Substitutions in a minibinder for an RNA polymerase alpha C-terminal domain protein

The target, an RNA polymerase alpha subunit C-terminal domain-containing protein from a Candidatus Rokubacteria bacterium: MTTGAPEEDEEAEVASSEAYLREALGKTLEELALPARAINALKGADMHVVADLVQKSETDLVDVKNLGEKSIDEIKAALATLGLSLGMRIDPNVLGALGRGIAGELR

The starting design, an 80-residue minibinder: NNERRRLRRIKRQAIRILKQIMKASPNLRESIRYYIKKVEKARSVRELKIIIRIVIFFLQMFPSKDARRFVRELKRLLKQ

The site combines an acidic helical stretch around the target's E13, a hydrophobic patch at Y20 and L21, and a helix end and loop running from T81 to R89. The binder faces it with helices 2 and 3 and the loop that follows. All structures and binding effects here are model predictions, and experiments might show otherwise. Each candidate alters the working design, the best binder so far.

Does changing S to R at position 31, together with F to W at position 58, favour predicted binding or disfavour it? It disfavours it strongly. The binder's S31, in helix 2, hydrogen-bonds to the backbone of the target's L84, while F58, in helix 3, rests against the target's L84, S85 and M88. The candidate has no reliable placement. Both replacements are larger and may crowd this loop, but their effects cannot be separated here.

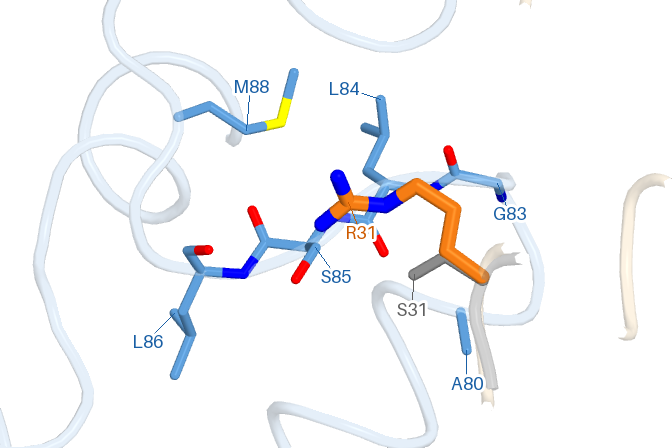
S to R at position 31, overlaid on the earlier pose near the target's G83, L84 and S85, with the old side chain gray, the new one orange and target residues blue. Throughout, dashed lines are the polar contacts of just the one model drawn; the description keeps to bonds found in a majority of the models.

Would ordering L to T at position 28 with S to E at position 31 give me a better binder than I have now? No, a far worse one is predicted. L28, in helix 2, only grazes the target's S85, and the model cannot confidently dock the variant. Glutamate may fit poorly where serine meets the target's backbone, or losing leucine may unsettle the binder's helix.

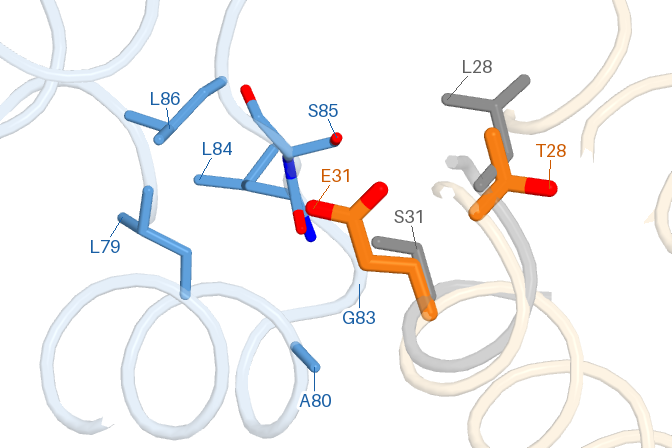
S to E at position 31 and L to T at position 28, overlaid on the earlier pose near the target's L84 and S85.

Will the target be bound less tightly after Y to F at position 34? No, more tightly, the model predicts. The binder's Y34, in helix 2, lies against the target's Y20, T81, L82 and G83 and hydrogen-bonds to Y20. Phenylalanine gives up that bond but keeps the same neighbours. The hydroxyl may have cost more to shield from water than its bond repaid. This becomes the working design.

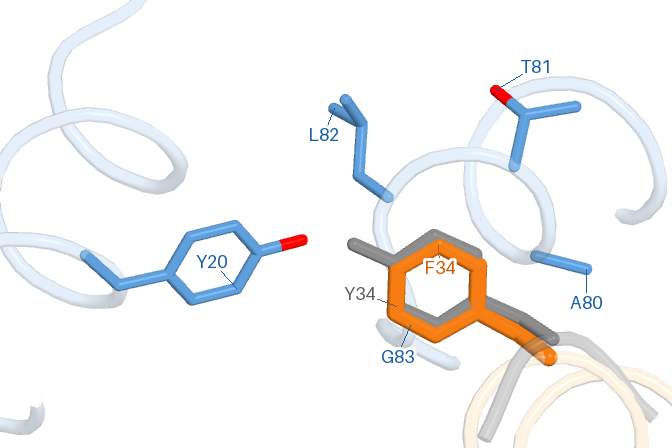
Y to F at position 34, beside the target's Y20, T81, L82 and G83.

In the computational model, does F to V at position 34 with F to M at position 58 tighten or loosen the complex? It loosens it greatly. The binder loses the ring beside the target's Y20 and the ring beside its L84 and M88, and no dependable arrangement emerges. Short, branched valine and flexible methionine are both hydrophobic, so shape and reach probably matter too, at one position or both.

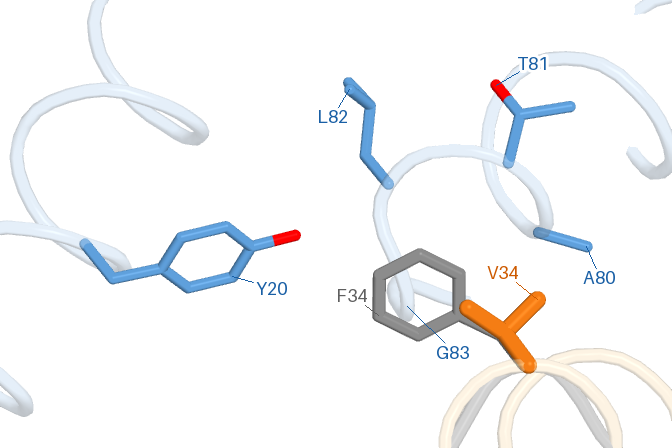
F to V at position 34, overlaid on the earlier pose near the target's Y20, T81 and L82.

Is predicted binding enhanced by the variant with F to Y at position 34 and Y to M at position 35? No, it is sharply diminished, and the binder's position becomes uncertain. Since the starting design docks with Y34, this points to the loss of Y35. That helix 2 residue covers the target's G83 and hydrogen-bonds to its backbone, and methionine has neither the flat ring nor the hydroxyl to copy it.

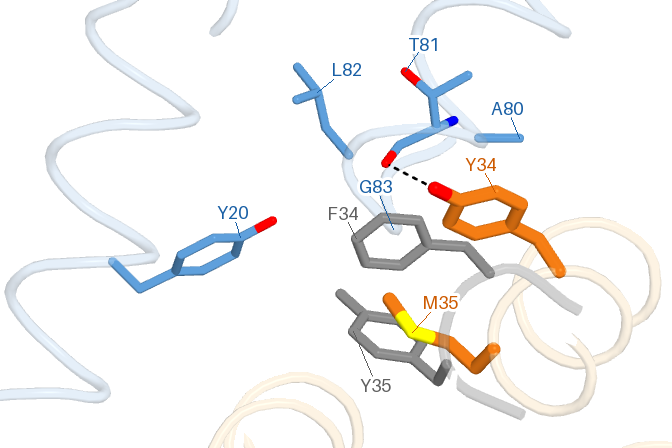
F to Y at position 34 and Y to M at position 35, near the target's Y20, L82 and G83.

Does F to L at both positions 34 and 62 favour predicted binding or disfavour it? Neither, it seems. Of the target residues that F34 touches, leucine keeps only L82. In the binder's loop, F62 meets the target's G87 and M88, whereas leucine meets just M88. The binder's K38 now leans on the target's Y20, which may compensate. The working design keeps both phenylalanines.

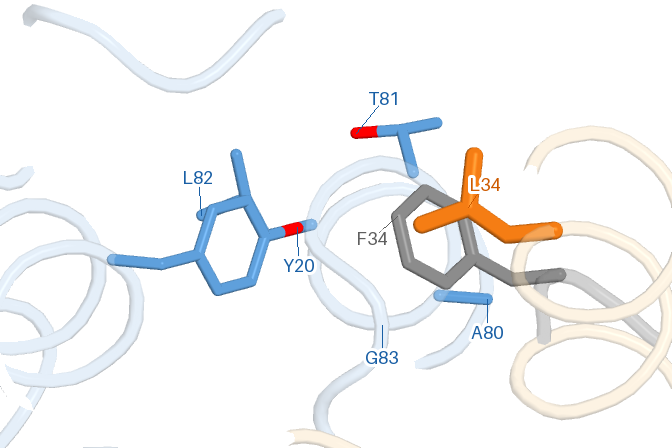
F to L at position 34, near the target's Y20 and L82.

Would ordering M to Y at position 61 give me a better binder? No, an equivalent one is predicted, so methionine stays. At the end of helix 3, either residue touches the target's M88 and makes a backbone-to-backbone hydrogen bond with its R89. Tyrosine also reaches the target's I90. Meanwhile the binder's S31 moves its hydrogen bond from the target's L84 to S85, and F58 loses touch with S85, so gains and losses may cancel.

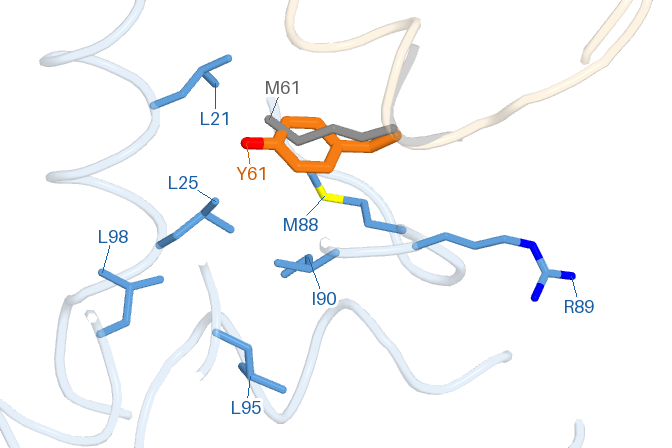
M to Y at position 61, near the target's M88, R89 and I90.

Will the target be bound less tightly after S to K at position 25? No, it is predicted to be bound more tightly. Neither residue, in the binder's loop before helix 2, has a lasting contact with the target, so contacts do not explain the gain. An effect on loop shape or long-range attraction to acidic residues is conceivable. K25 joins the working design.

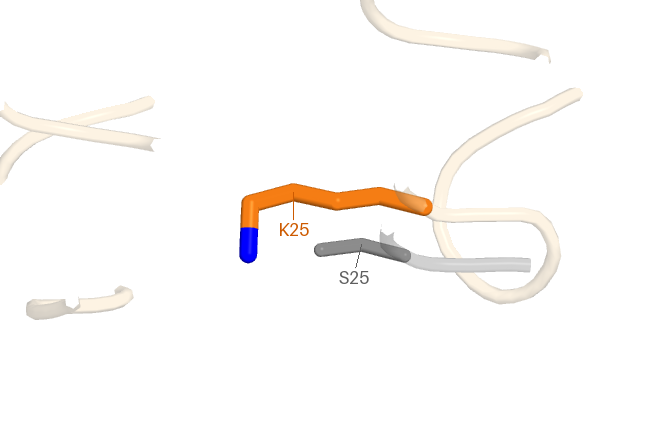
S to K at position 25, with no target residue close enough to draw.

In the model, does L to D at position 28 tighten or loosen the complex? It loosens it. Where leucine brushes the target's S85, aspartate forms a hydrogen bond, and the binder's S31 gains contacts with the target's S85 and G83. The added contacts do not account for the decline. Leucine may support the binder's own fold, or aspartate may be costly to remove from water. L28 stays.

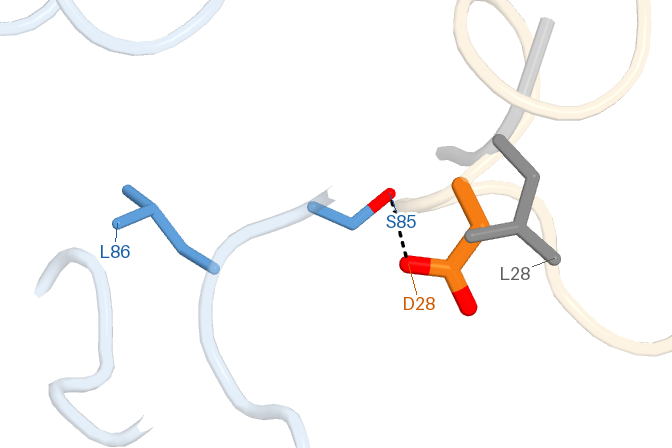
L to D at position 28, beside the target's S85 and L86.

Is predicted binding enhanced by R to P at position 53? No, it is greatly diminished. The binder's R53 forms salt bridges with the target's E10 and E13 and lies against V14. Proline merely skims the target's S17, and the binder's I50 loses contact with S16. Proline lacks the backbone hydrogen a helix needs, so distortion of helix 3 may matter more than the lost charge.

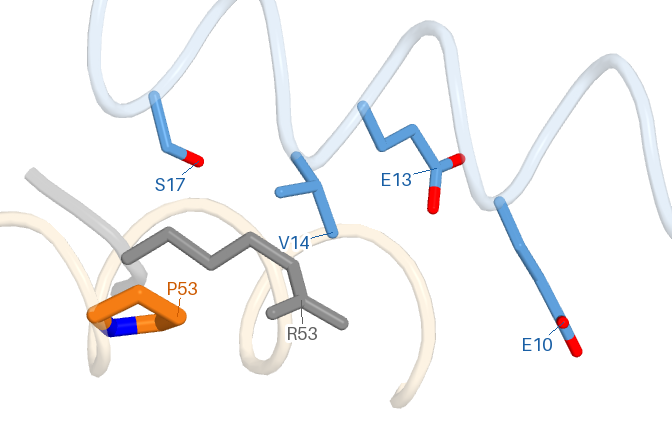
R to P at position 53, near the target's E10, E13, V14 and S17.

Does S to A at position 31 favour predicted binding or disfavour it? Neither, apparently. Alanine gives up the hydrogen bond to the backbone of the target's L84 and nestles against G83 instead. That bond therefore looks dispensable, and small size may be what suits this spot. The working design retains serine.

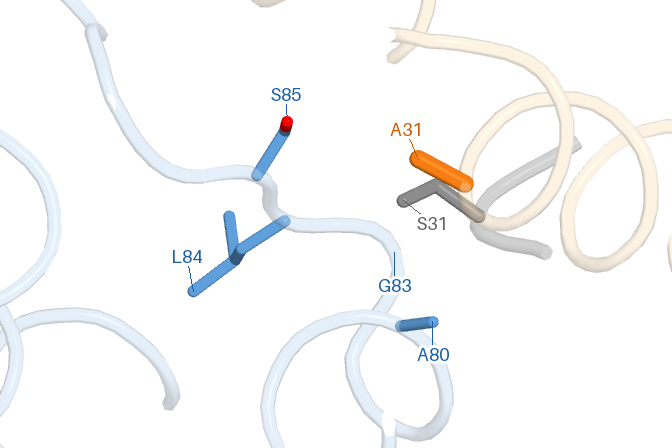
S to A at position 31, near the target's G83 and L84.

Would ordering F to S at position 34 with F to R at position 57 give me a better binder? No, the prediction is a much worse one, with no settled binding position. The binder's F57, in helix 3, spans the target's S17, E18 and L21, while F34 covers the patch at Y20 and L82. Both substitutions trade a hydrophobic ring for a polar group, and either could leave this surface poorly covered.

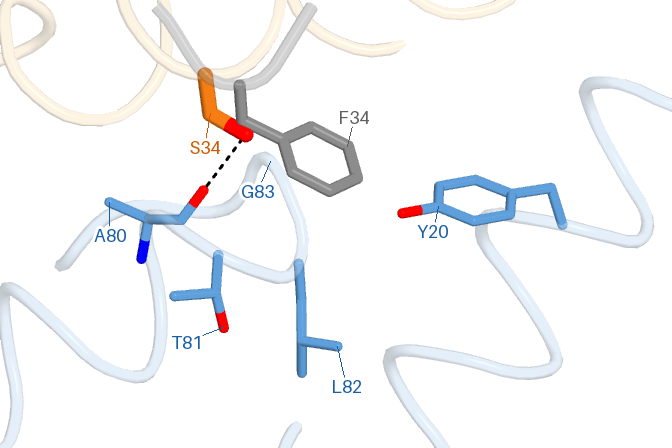
F to S at position 34, near the target's Y20, T81 and L82.

Will the target be bound less tightly after F to R at position 34 and I to D at position 50? Yes, far less tightly in the model, which finds no convincing complex. The binder's I50, in helix 3, sits against the target's E13, S16 and S17. Aspartate there could repel E13, while arginine puts a charge into the hydrophobic spot F34 fills. Either could be responsible.

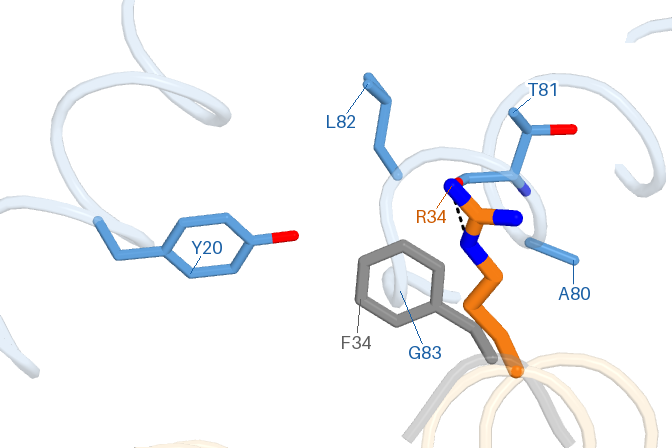
F to R at position 34, near the target's Y20, T81 and L82.

In the model, does E to R at position 30 with R to N at position 53 tighten or loosen the complex? It tightens it, and both enter the working design. The binder's E30, in helix 2, scarcely reaches the target's A80. Arginine lies along A77 and A80, forms a salt bridge with D73 and hydrogen-bonds to its backbone. N53 gives up the salt bridges to the target's E10 and E13 and makes only glancing contact. The binder's I50 swaps packing against the target's S17 for a hydrogen bond from its backbone, and F57 gains the target's V14. R30 is a plausible source of the gain, but neither substitution is tested alone.

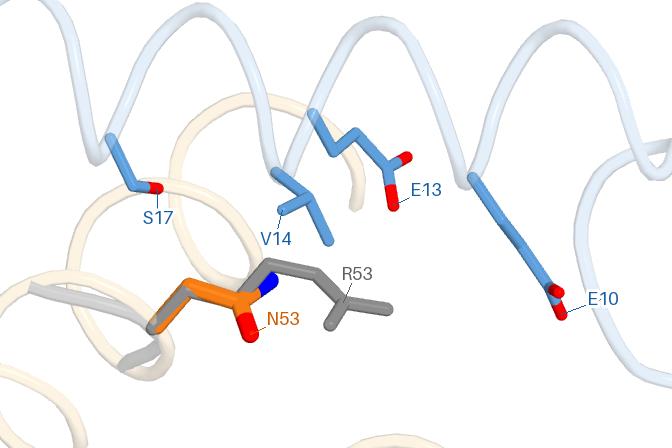
R to N at position 53, near the target's E10, E13, V14 and S17.

Is predicted binding enhanced by L to Y at position 28 with R to Y at position 46? No, it is severely diminished, and the docking is unreliable. The binder's R46 rests against the target's E13, so tyrosine removes a positive charge beside an acidic patch. At position 28, by the target's S85, a ring may be too bulky. The two effects cannot be told apart.

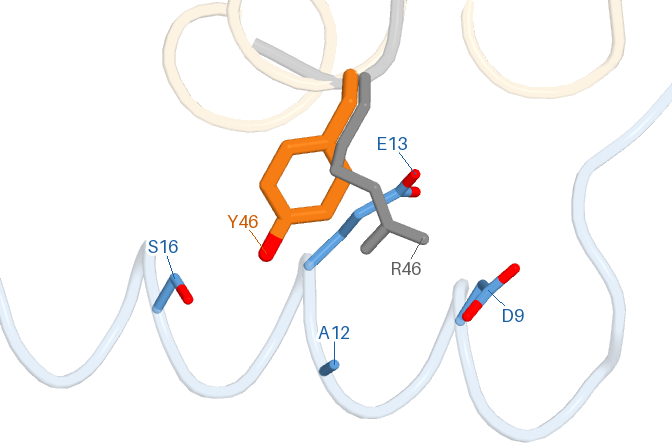
R to Y at position 46, overlaid on the earlier pose near the target's D9, A12 and E13.

Does R to A at position 76 favour predicted binding or disfavour it? Neither, it seems. This position in the binder's helix 4 has no persistent target contact with either side chain, which fits the lack of effect. The substitution is not carried forward.

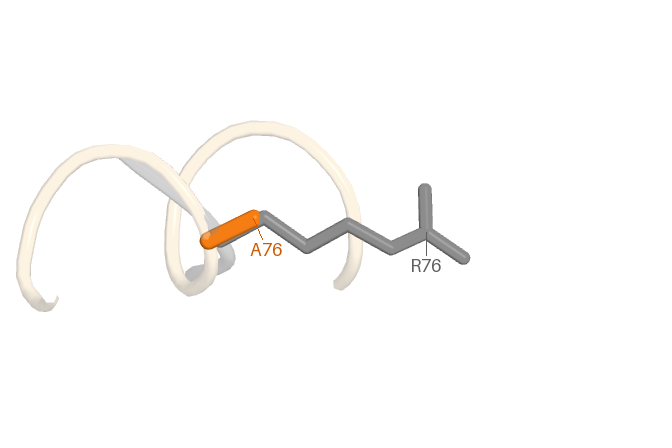
R to A at position 76, with no target residue near enough to draw.

Would ordering F to W at position 58 give me a better binder? No, a far worse one is expected. Tryptophan leaves the target's L84, S85 and M88 for Y20 and L21, and hydrogen-bonds to the backbone of G83. The whole binder shifts: R30 loses its bond to the target's D73 backbone, and F34 parts from Y20. The larger ring apparently does not fit phenylalanine's space, which could also explain the earlier result with R31 and W58 together.

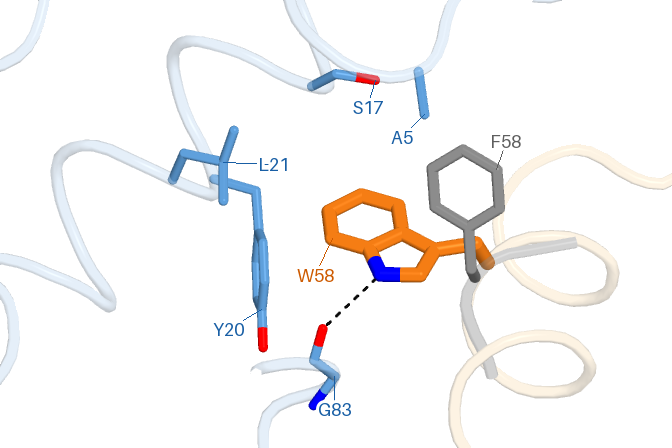
F to W at position 58 near the target's Y20, L21 and G83, with the old binder overlaid on the new pose.

Will the target be bound less tightly after F to W at position 57? Yes, much less tightly, according to the model. The binder's F57 fits against the target's V14, S17, E18 and L21, but the tryptophan variant cannot be placed with confidence. Both side chains are aromatic, so extra bulk against the target's helix is the likely difficulty.

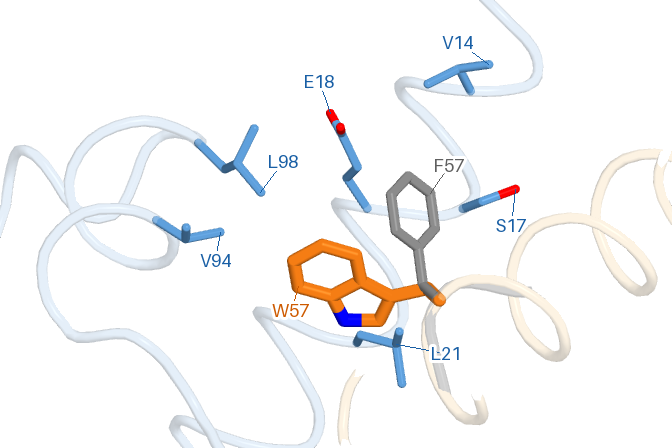
F to W at position 57, overlaid on the earlier pose near the target's V14, S17, E18 and L21.

In the model, does I to T at position 21 with M to S at position 61 tighten or loosen the complex? It loosens it drastically, leaving no trustworthy pose. I21, in the binder's helix 1, has no regular target contact but may support the fold. Serine could in principle keep M61's backbone bond to the target's R89, yet offers little to cover M88. Either loss of hydrophobic bulk could be the cause.

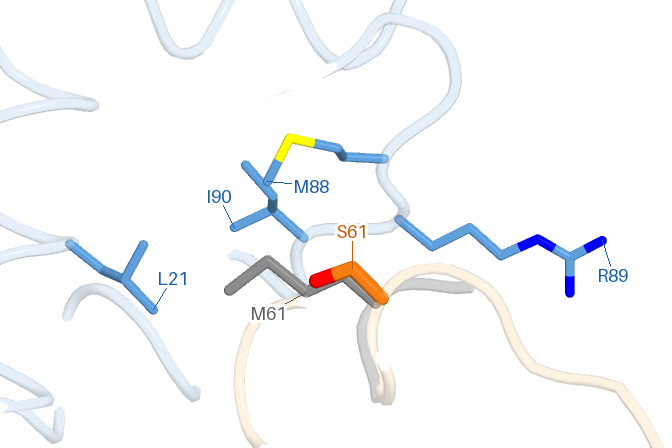
M to S at position 61, overlaid on the earlier pose near the target's M88, R89 and I90.

The best design overall carries S to K at position 25, E to R at position 30, Y to F at position 34 and R to N at position 53. It is predicted to bind far better than the starting design, with a confidently modelled interface.

Its sequence: NNERRRLRRIKRQAIRILKQIMKAKPNLRRSIRFYIKKVEKARSVRELKIIINIVIFFLQMFPSKDARRFVRELKRLLKQ

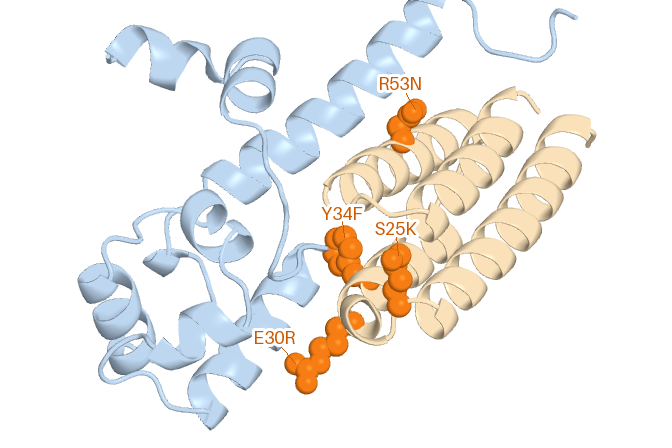
The whole final complex, with the target pale blue, the binder pale orange and side chains that differ from the start as orange spheres.

The predictions favour a hydrophobic centre of well-fitted side chains. Binder positions 34, 54 and 57 cover the target's surface around Y20 and L21, while 58, 61 and 62 meet its loop around M88. Phenylalanine suits 34, 57 and 58, although leucines at 34 and 62 together are tolerated. Position 61 accepts methionine or tyrosine, both keeping the backbone bond to the target's R89.

Around that centre, the predictions favour tyrosine at 35 against the target's G83, a small residue at 31, leucine at 28 and, for unclear reasons, lysine at 25. Arginine at 30 reaches the target's D73 and is favoured in combination with asparagine at 53. The binder's R46, K49 and I50 remain beside the target's E13.

The predictions argue against tryptophan at 57 or 58, proline at 53 within helix 3, and aspartate at 28. Charged or small polar residues in the hydrophobic centre also look unfavourable, though that evidence comes only from paired substitutions.